# Designing a minibinder against complement C1q-like protein 2

The binder covers a patch of strands and neighbouring loops on complement C1q-like protein 2 from Ovalentaria. All structures and binding effects described here are inferred by computation rather than observed.

Target sequence: MKRTGIFPSLLLICSLSAAQLQADSDNKIISHLKQTESQVGEAGNLSEHQQTCTQDINAVLREMSASLAGLKVEVKYLQRDNEAKAKKLELLKQQFQAKAEELEVLKQQHQVQAGELITVKAMANITENQVEALRREGEVKRVAFSASLLASGSGTIGPFNAQTPLVFRHVVANIGNAYNPQTGFFIAPVKGAYHFEVYIYGAGHPSHPTGAALFKNGEHIFIAYHHVINSWTNAANGVTLLLKIGDVVFLRQWQNSRISDSQNHHTTFSGHLLFTM

Starting binder, 94 residues: DEDLTEEEKEEEKLLKDLSAELGLELMALAGNADDPEEAKRYEKYAFAFHRVANNPAFIPLAIEDFQEALAEAEAKGASPDMIRKIKEALRLSQ

Folding the sequences together gives this model.
């Protein structure tokens, strides 16, 4: 039976007896009914019933008020807890947004650096290929020789009445095979700038100088020359020449001169390529 | 080079040795010539043979001077041995 209306509820509260109340109210009502049963006299029944009913209503009202106070405290605690969580959530949201902005800046920086790295790698590959090409070019165009006058032993050459080709027979180096020790001729294998040096040694003589001249294609370029009477002396000279392929460079002993050499290799003819043109 | 047969290497060596010999002979002829223009021609021929003696790759630069040297040697009645050497050098250069 659904009990509807204020009057049945008030009648239930006013008619509270030990045998007629619900679970929680029943325990309090049972305790009240035990006290009421012991205090019910013969002449005062209506006054006791009204007083017992009023006391039962007040006990229920006190219980409801205590429960309401407890609920108010619990609601207030939950509100404070919710406010604390909302504040923590807002702070976390701000931290996440700051991290997201920082990540975006780092992504942009990384993209710039990745582009720069690609450019640097491309430049490094170009440079490496250029270095390899220069290395190979340098290997193919290696031209250098040095030779001393006498193949072995010690001695003096000349004098001769005319300028006489000199053959340097002891080869120290002949890289590129441009010098021929059978003929004494250097022949330029490539167009370029070449450097030549001559060192001549002589014993000294009253009537015979020490001299050798460098020729290019039969044209006189320079002389290395001295004349001392009675002393061993060196003379030297050198030149840089622009040569074409097949240009001939060689030495002639100067007329009426004497040139000396020994196992110490005093008298030398040397040349090398500086660079191609 | 590494691609040459043993026969081709022997012919290259023969050409180089013959050219060195002819080059030295022609330099000596240039030094003994009384006519300055004759001396210059002999020197030019000697340089041509010296180029080939150093490297047969110079044959294209030298071949005309070899032909001129032969023609002058025949016209002047040079030794049969010299004429034979020049002819042999020309044969090996072609």
């Amino acid at each position: 039976m659904k009990r509807t209306g204020i009057f049945p509820s008030l009648l239930l509260i006013c008619s509270l007896s030990a045998a007629q109340l619900q679970a929680d109210s029943d325990n309090k009502i049972i305790s009240h009914l035990k006290q009421t049963e012991s205090q019910v006299g013969e002449a005062g029944n209506l006054s006791e019933h009204q007083q017992t009913c009023t006391q039962d209503i007040n006990a229920v009202l006190r219980e409801m008020s205590a429960s309401l106070a407890g609920l108010k405290v619990e609601v207030k605690y939950l509100q404070r807890d919710n406010e604390a969580k909302a504040k923590k959530l807002e702070l976390l949201k701000q931290q996440f947004q700051a991290k997201a902005e920082e990540l975006e800046v780092l992504k942009q920086q990384h993209q710039v650096q990745a582009g720069e790295l690609i450019t640097v790698k491309a430049m490094a590959n170009i440079t490496e290929n250029q270095v390899e090409a220069l290395r190979r070019e340098g290997e193919v165009k290696r031209v250098a020789f040095s030779a001393s006058l006498l193949a072995s032993g010690s001695g003096t050459i000349g004098p001769f009445n005319a300028q006489t080709p000199l053959v340097f027979r002891h080869v120290v180096a002949n890289i590129g095979n441009a010098y021929n020790p059978q003929t004494g001729f250097f022949i330029a294998p490539v167009k370029g700038a070449y450097h030549f040096e001559v060192y001549i040694y002589g014993a000294g003589h009253p009537s015979h100088p020490t001299g050798a001249a460098l020729f290019k294609n039969g044209e006189h370029i320079f002389i290395a020359y001295h004349h001392v009477i009675n002393s061993w002396t060196n003379a030297a000279n050198g030149v840089t020449l622009l040569l074409k392929i097949g240009d001939v460079v060689f030495l002639r002993q100067w007329q009426n001169s004497r040139i000396s050499d020994s196992q110490n290799h005093h008298t030398t003819f040397s040349g090398h390529l500086l660079f191609t043109m | 080079d590494e691609d040459l047969t043993e026969e081709e290497k022997e012919e290259e060596k023969l050409l180089k040795d013959l050219s060195a010999e002819l080059g030295l002979e022609l330099m000596a002829l240039a030094g003994n010539a009384d006519d300055p223009e004759e001396a210059k021609r002999y020197e030019k021929y000697a340089f041509a043979f010296h180029r080939v003696a150093n490297n047969p790759a110079f044959i294209p630069l030298a071949i005309e001077d070899f032909q001129e040297a032969l023609a002058e040697a025949e016209a002047k009645g040079a030794s049969p041995d010299m004429i034979r050497k020049i002819k042999e050098a020309l044969r090996l250069s072609q």

The target's strands present I187, G246, V248, F250 and R252, while its loops supply N180, T183, F185, P189, N217 and I245. The binder meets them with three helices. Substitutions always refer to the binder, and each design is compared with the template, the best design so far.

## Design 1: E43L and F47Y

According to the prediction, E43L and F47Y make the binder far worse at holding the target. In the template, E43 on helix 2 forms a salt bridge with target R252, and F47 rests against target F185, N217, G218, V248 and F250. The variant cannot be placed reliably. Losing the charge pair or burying a hydroxyl could each be responsible.

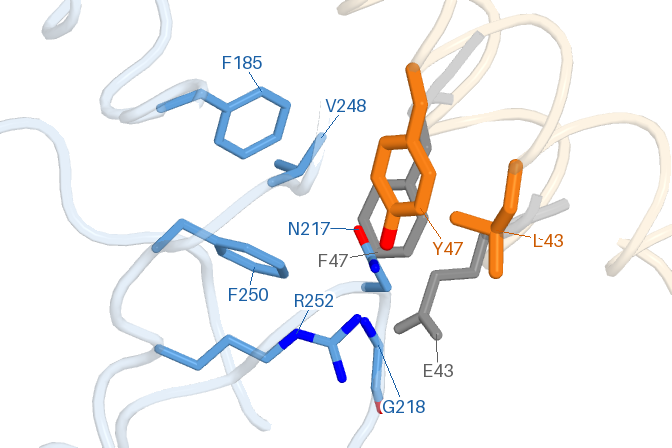
F47Y and E43L beside target F185, V248, F250 and R252, with old side chains gray, new ones orange and target residues blue. Here and below, any dashes link polar atoms that lie close in one sampled model; the description keeps to bonds found in a majority of the models.

## Design 2: A53E and L61A

In the model, A53E and L61A render the binder much less sticky toward the target. E53 on helix 2 gains a hydrogen bond to target N180, but binder N54 loses its bonds to that residue and to the backbone of target A178 and F185. A61 gives up leucine's light touch on target I245. The glutamate may displace a better partner.

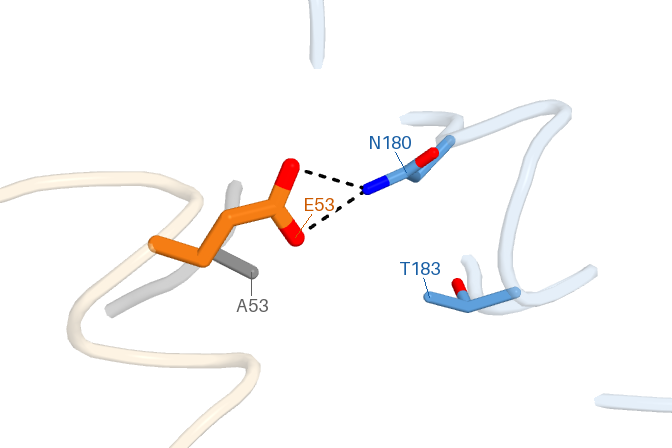
A53E beside target N180 and T183.

## Design 3: A33S and N55S

With A33S and N55S, the predicted association seems to improve. Both positions lie in binder loops and make no lasting contact with the target before or after, so contacts do not explain the gain. This design becomes the template.

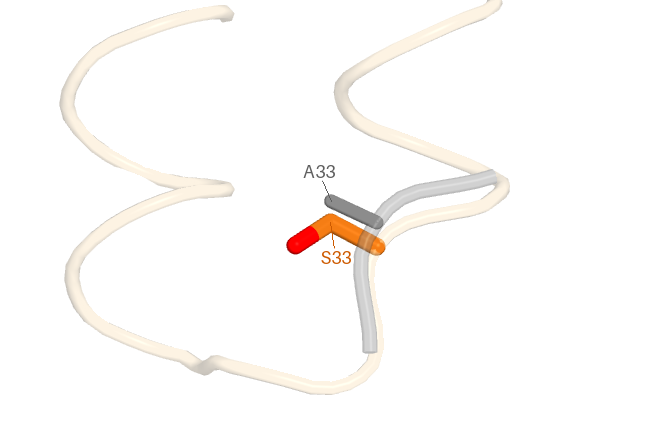
A33S, with no target residue close enough to draw.

## Design 4: A53P and F58V

The computed effect of A53P and F58V on binding is a large reduction. In the template, A53 grazes target N180, and F58 on helix 3 lies against target I187, I245 and G246. No dependable complex emerges for the variant. Proline may distort helix 2, and valine may be too short to replace the ring.

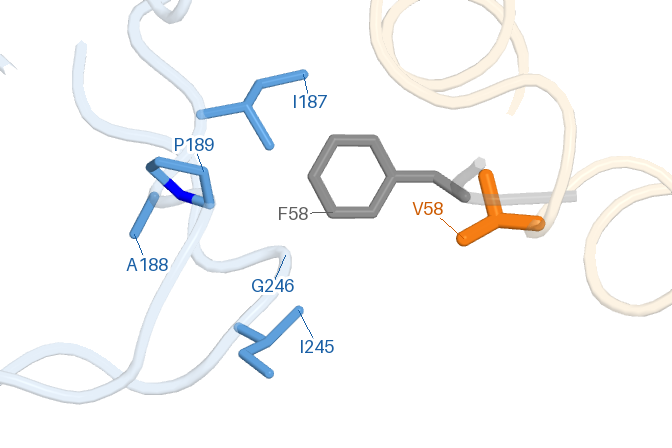
F58V beside target I187, I245 and G246.

## Design 5: A57K and L61M

A57K and L61M are worth a look, because they improve predicted binding. A57 on helix 3 has no regular partner, whereas lysine lies along target P189 and hydrogen-bonds to its backbone. M61 only brushes target I245 and G246, where leucine sits against I245. The lysine is the likelier source of the gain, though it is not tested alone. Both substitutions join the template.

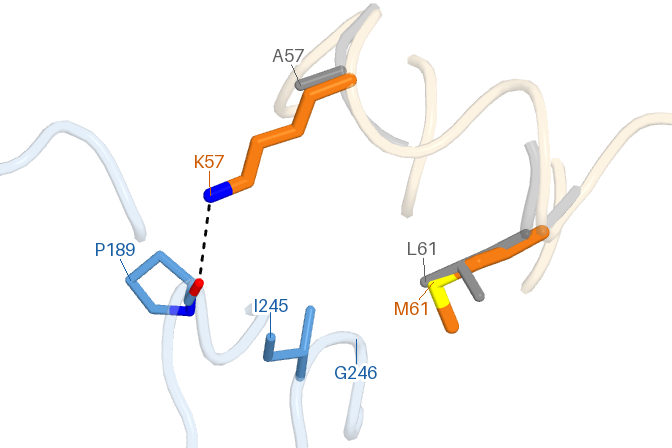
L61M and A57K beside target P189, I245 and G246.

## Design 6: F58I and M61L

For F58I and M61L, modelled binding deteriorates sharply. The variant has no trustworthy placement, so its contacts are unknown. Leucine at 61 is tolerated in earlier templates, which points toward position 58: branched isoleucine may not cover target I187, I245 and G246 as a flat ring does.

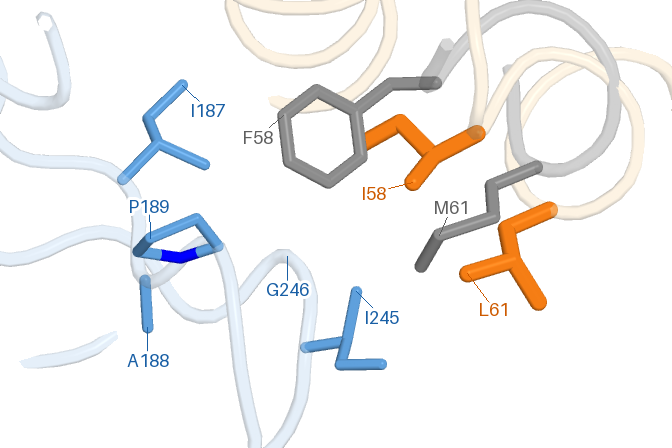
F58I and M61L beside target I187, I245 and G246.

## Design 7: L24M and D34S

L24M and D34S are predicted to make the binder better at holding the target. On helix 1, L24 skims target Q182 and T183, and methionine skims only Q182. Loop position 34 stays clear of the target. The contacts offer no evident reason for the improvement, and both substitutions are carried forward.

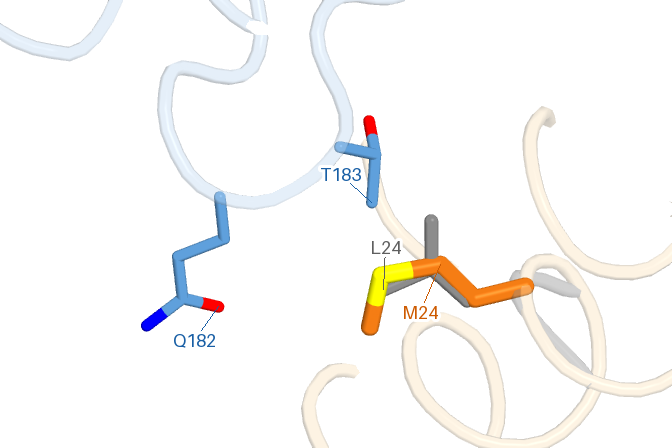
L24M beside target Q182 and T183.

## Design 8: F47Q and K57V

F47Q and K57V render the modelled binder far less sticky. Q47 keeps target N217 and V248 but loses F185, G218 and F250, while V57 no longer reaches target P189. Binder N54 also loses its bond to the target F185 backbone. Two sites suffer at once, so the cost cannot be apportioned.

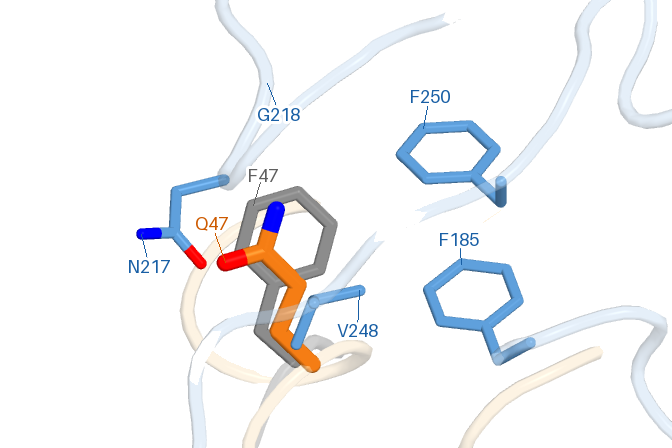
F47Q beside target F185, N217, V248 and F250.

## Design 9: M27E and F47L

With M27E and F47L, the computed association deteriorates greatly. On helix 1, position 27 trades target F185 and F250 for P165 and a salt bridge with R252. L47 retains only target N217 and V248. Binder R51 gains a hydrogen bond to target N217, but binder H50 and N54 lose contacts. New polar bonds apparently cannot make up for uncovering the target's aromatic rings.

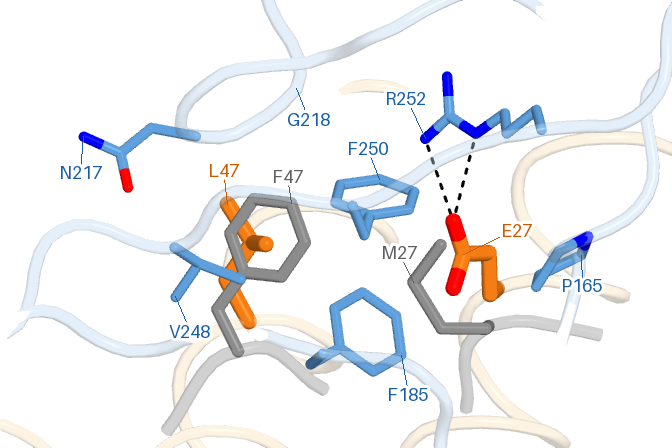
F47L and M27E beside target P165, F185, F250 and R252.

## Design 10: A20V and F58R

The predicted effect of A20V and F58R is a steep reduction in binding. The template's A20, on helix 1, just reaches target T183. The variant finds no reliable position on the target. Arginine probably suits the nonpolar surface of target I187 and I245 poorly, although valine could also contribute.

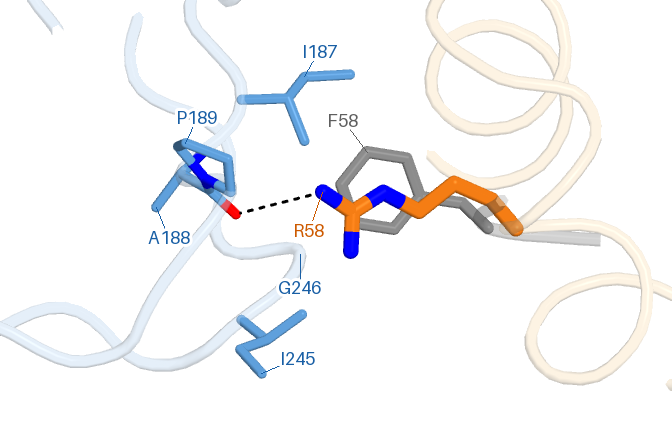
F58R beside target I187, I245 and G246.

## Design 11: E43D and F47M

E43D and F47M are worth a look, because they severely impair predicted binding. D43 preserves the salt bridge with target R252, but M47 loses target F185, G218 and F250. Binder R51, N54 and K57 also shed contacts. With the charge pair intact, the missing ring is the more plausible cause, suggesting that hydrophobicity alone is insufficient at 47.

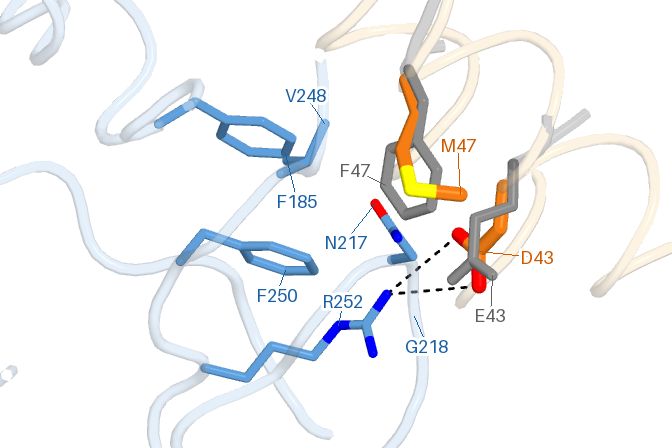
F47M and E43D beside target F185, F250 and R252.

## Design 12: M27E and E43I

For M27E and E43I, computed binding falls far below the template's. E27 keeps target F185 but loses F250, and I43 leaves target R252 without its salt bridge. Binder F47 is unchanged, so the residues around it appear to matter too.

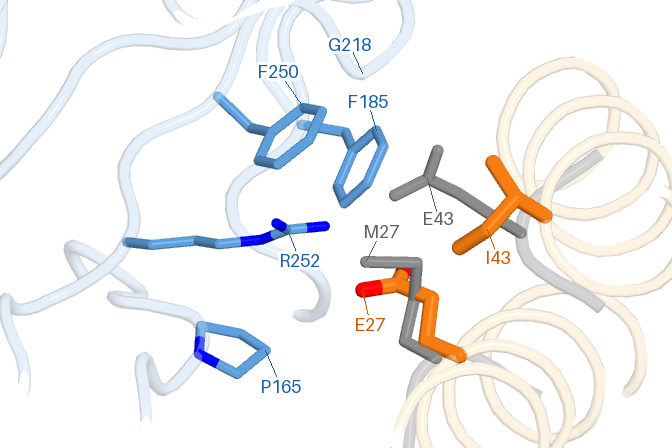
M27E and E43I beside target F185, F250 and R252.

## Design 13: R51H and M61A

According to the prediction, R51H and M61A make the binder much worse at holding the target. H51 on helix 2 keeps target I187 and the hydrogen bond to the G246 backbone, but no longer lies against G246 or V248. A61 loses target I245, and binder F47, N54 and K57 each lose contact at one point. The shorter side chains may loosen the fit.

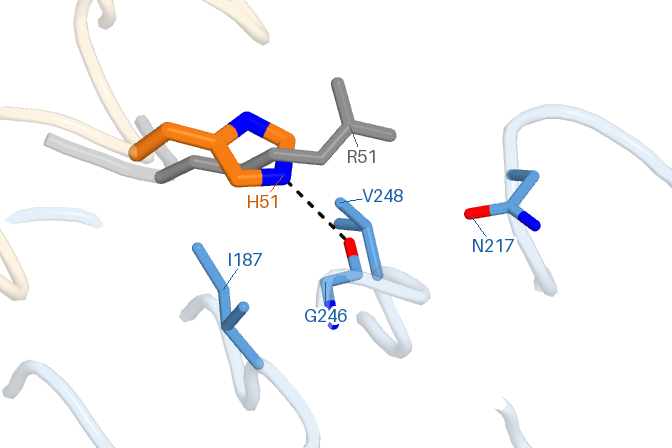
R51H beside target I187, G246 and V248.

## Design 14: H50L and R51Q

In the model, H50L and R51Q leave the binder about as sticky as before, and the template stands. L50 on helix 2 covers target T183 and F185 as histidine does, and Q51 keeps the same partners as H51 in design 13. Binder M24 gains target T183, while binder N54 loses its bond to the target F185 backbone. Arginine thus seems dispensable, which casts some suspicion on M61A in the previous design.

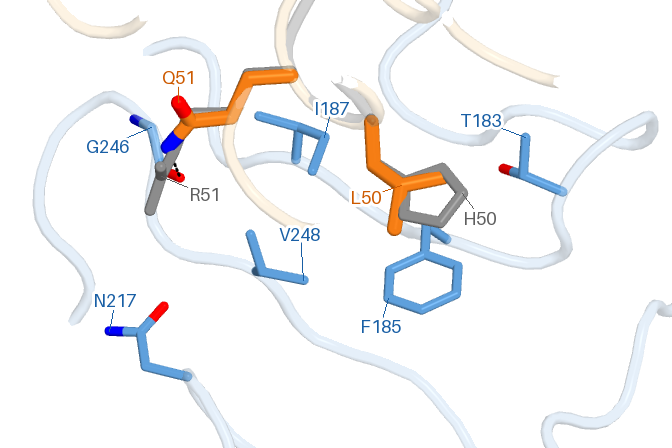
R51Q and H50L beside target T183, F185, I187 and G246.

## Design 15: A20T and M27T

With A20T and M27T, the predicted association seems to deteriorate. T20 brushes target N180 and Q182 as well as T183, while T27 abandons target F185 and F250 and merely grazes P165. Binder M24 and N54 shift as in design 14. Threonine is probably too short to replace methionine against the aromatic pair.

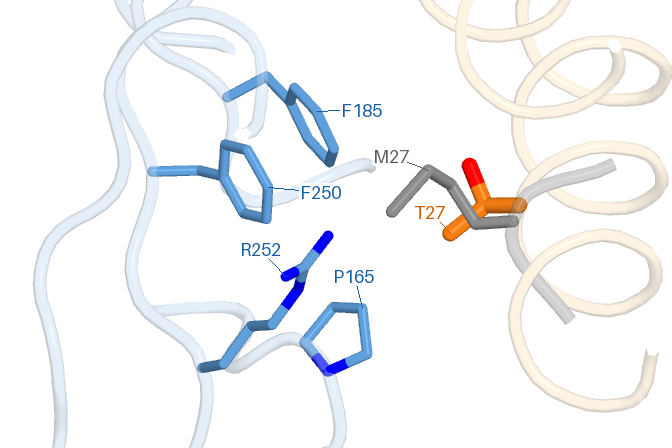
M27T beside target P165, F185 and F250.

## What the target favors

Design 7 is the best overall, carrying L24M, A33S, D34S, N55S, A57K and L61M. It is predicted to bind far better than the starting design, with a confidently modelled interface.

Final binder: DEDLTEEEKEEEKLLKDLSAELGMELMALAGNSSDPEEAKRYEKYAFAFHRVANSPKFIPMAIEDFQEALAEAEAKGASPDMIRKIKEALRLSQ

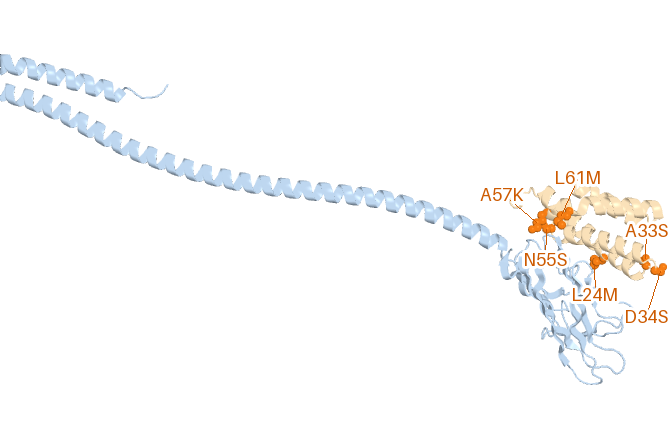
The final complex, with the target pale blue, the binder pale orange and side chains that differ from the start as orange spheres.

Because substitutions come in pairs, lessons about single positions are inferences. The predictions favor phenylalanine at binder position 47 and methionine at 27 against target F185 and F250, with an acid at 43 facing target R252. They favor another phenylalanine at 58 against target I187 and I245, supported by methionine or leucine at 61. Binder N54 supplies hydrogen bonds to the loop around target N180, and lysine at 57 reaches target P189.

There is more latitude at binder position 50, which accepts histidine or leucine, and at 51, where arginine or glutamine can bond to the target G246 backbone. The predictions argue against replacing either phenylalanine, putting a polar residue at 27, removing the charge at 43, placing glutamate or proline at 53, or trimming 61 to alanine.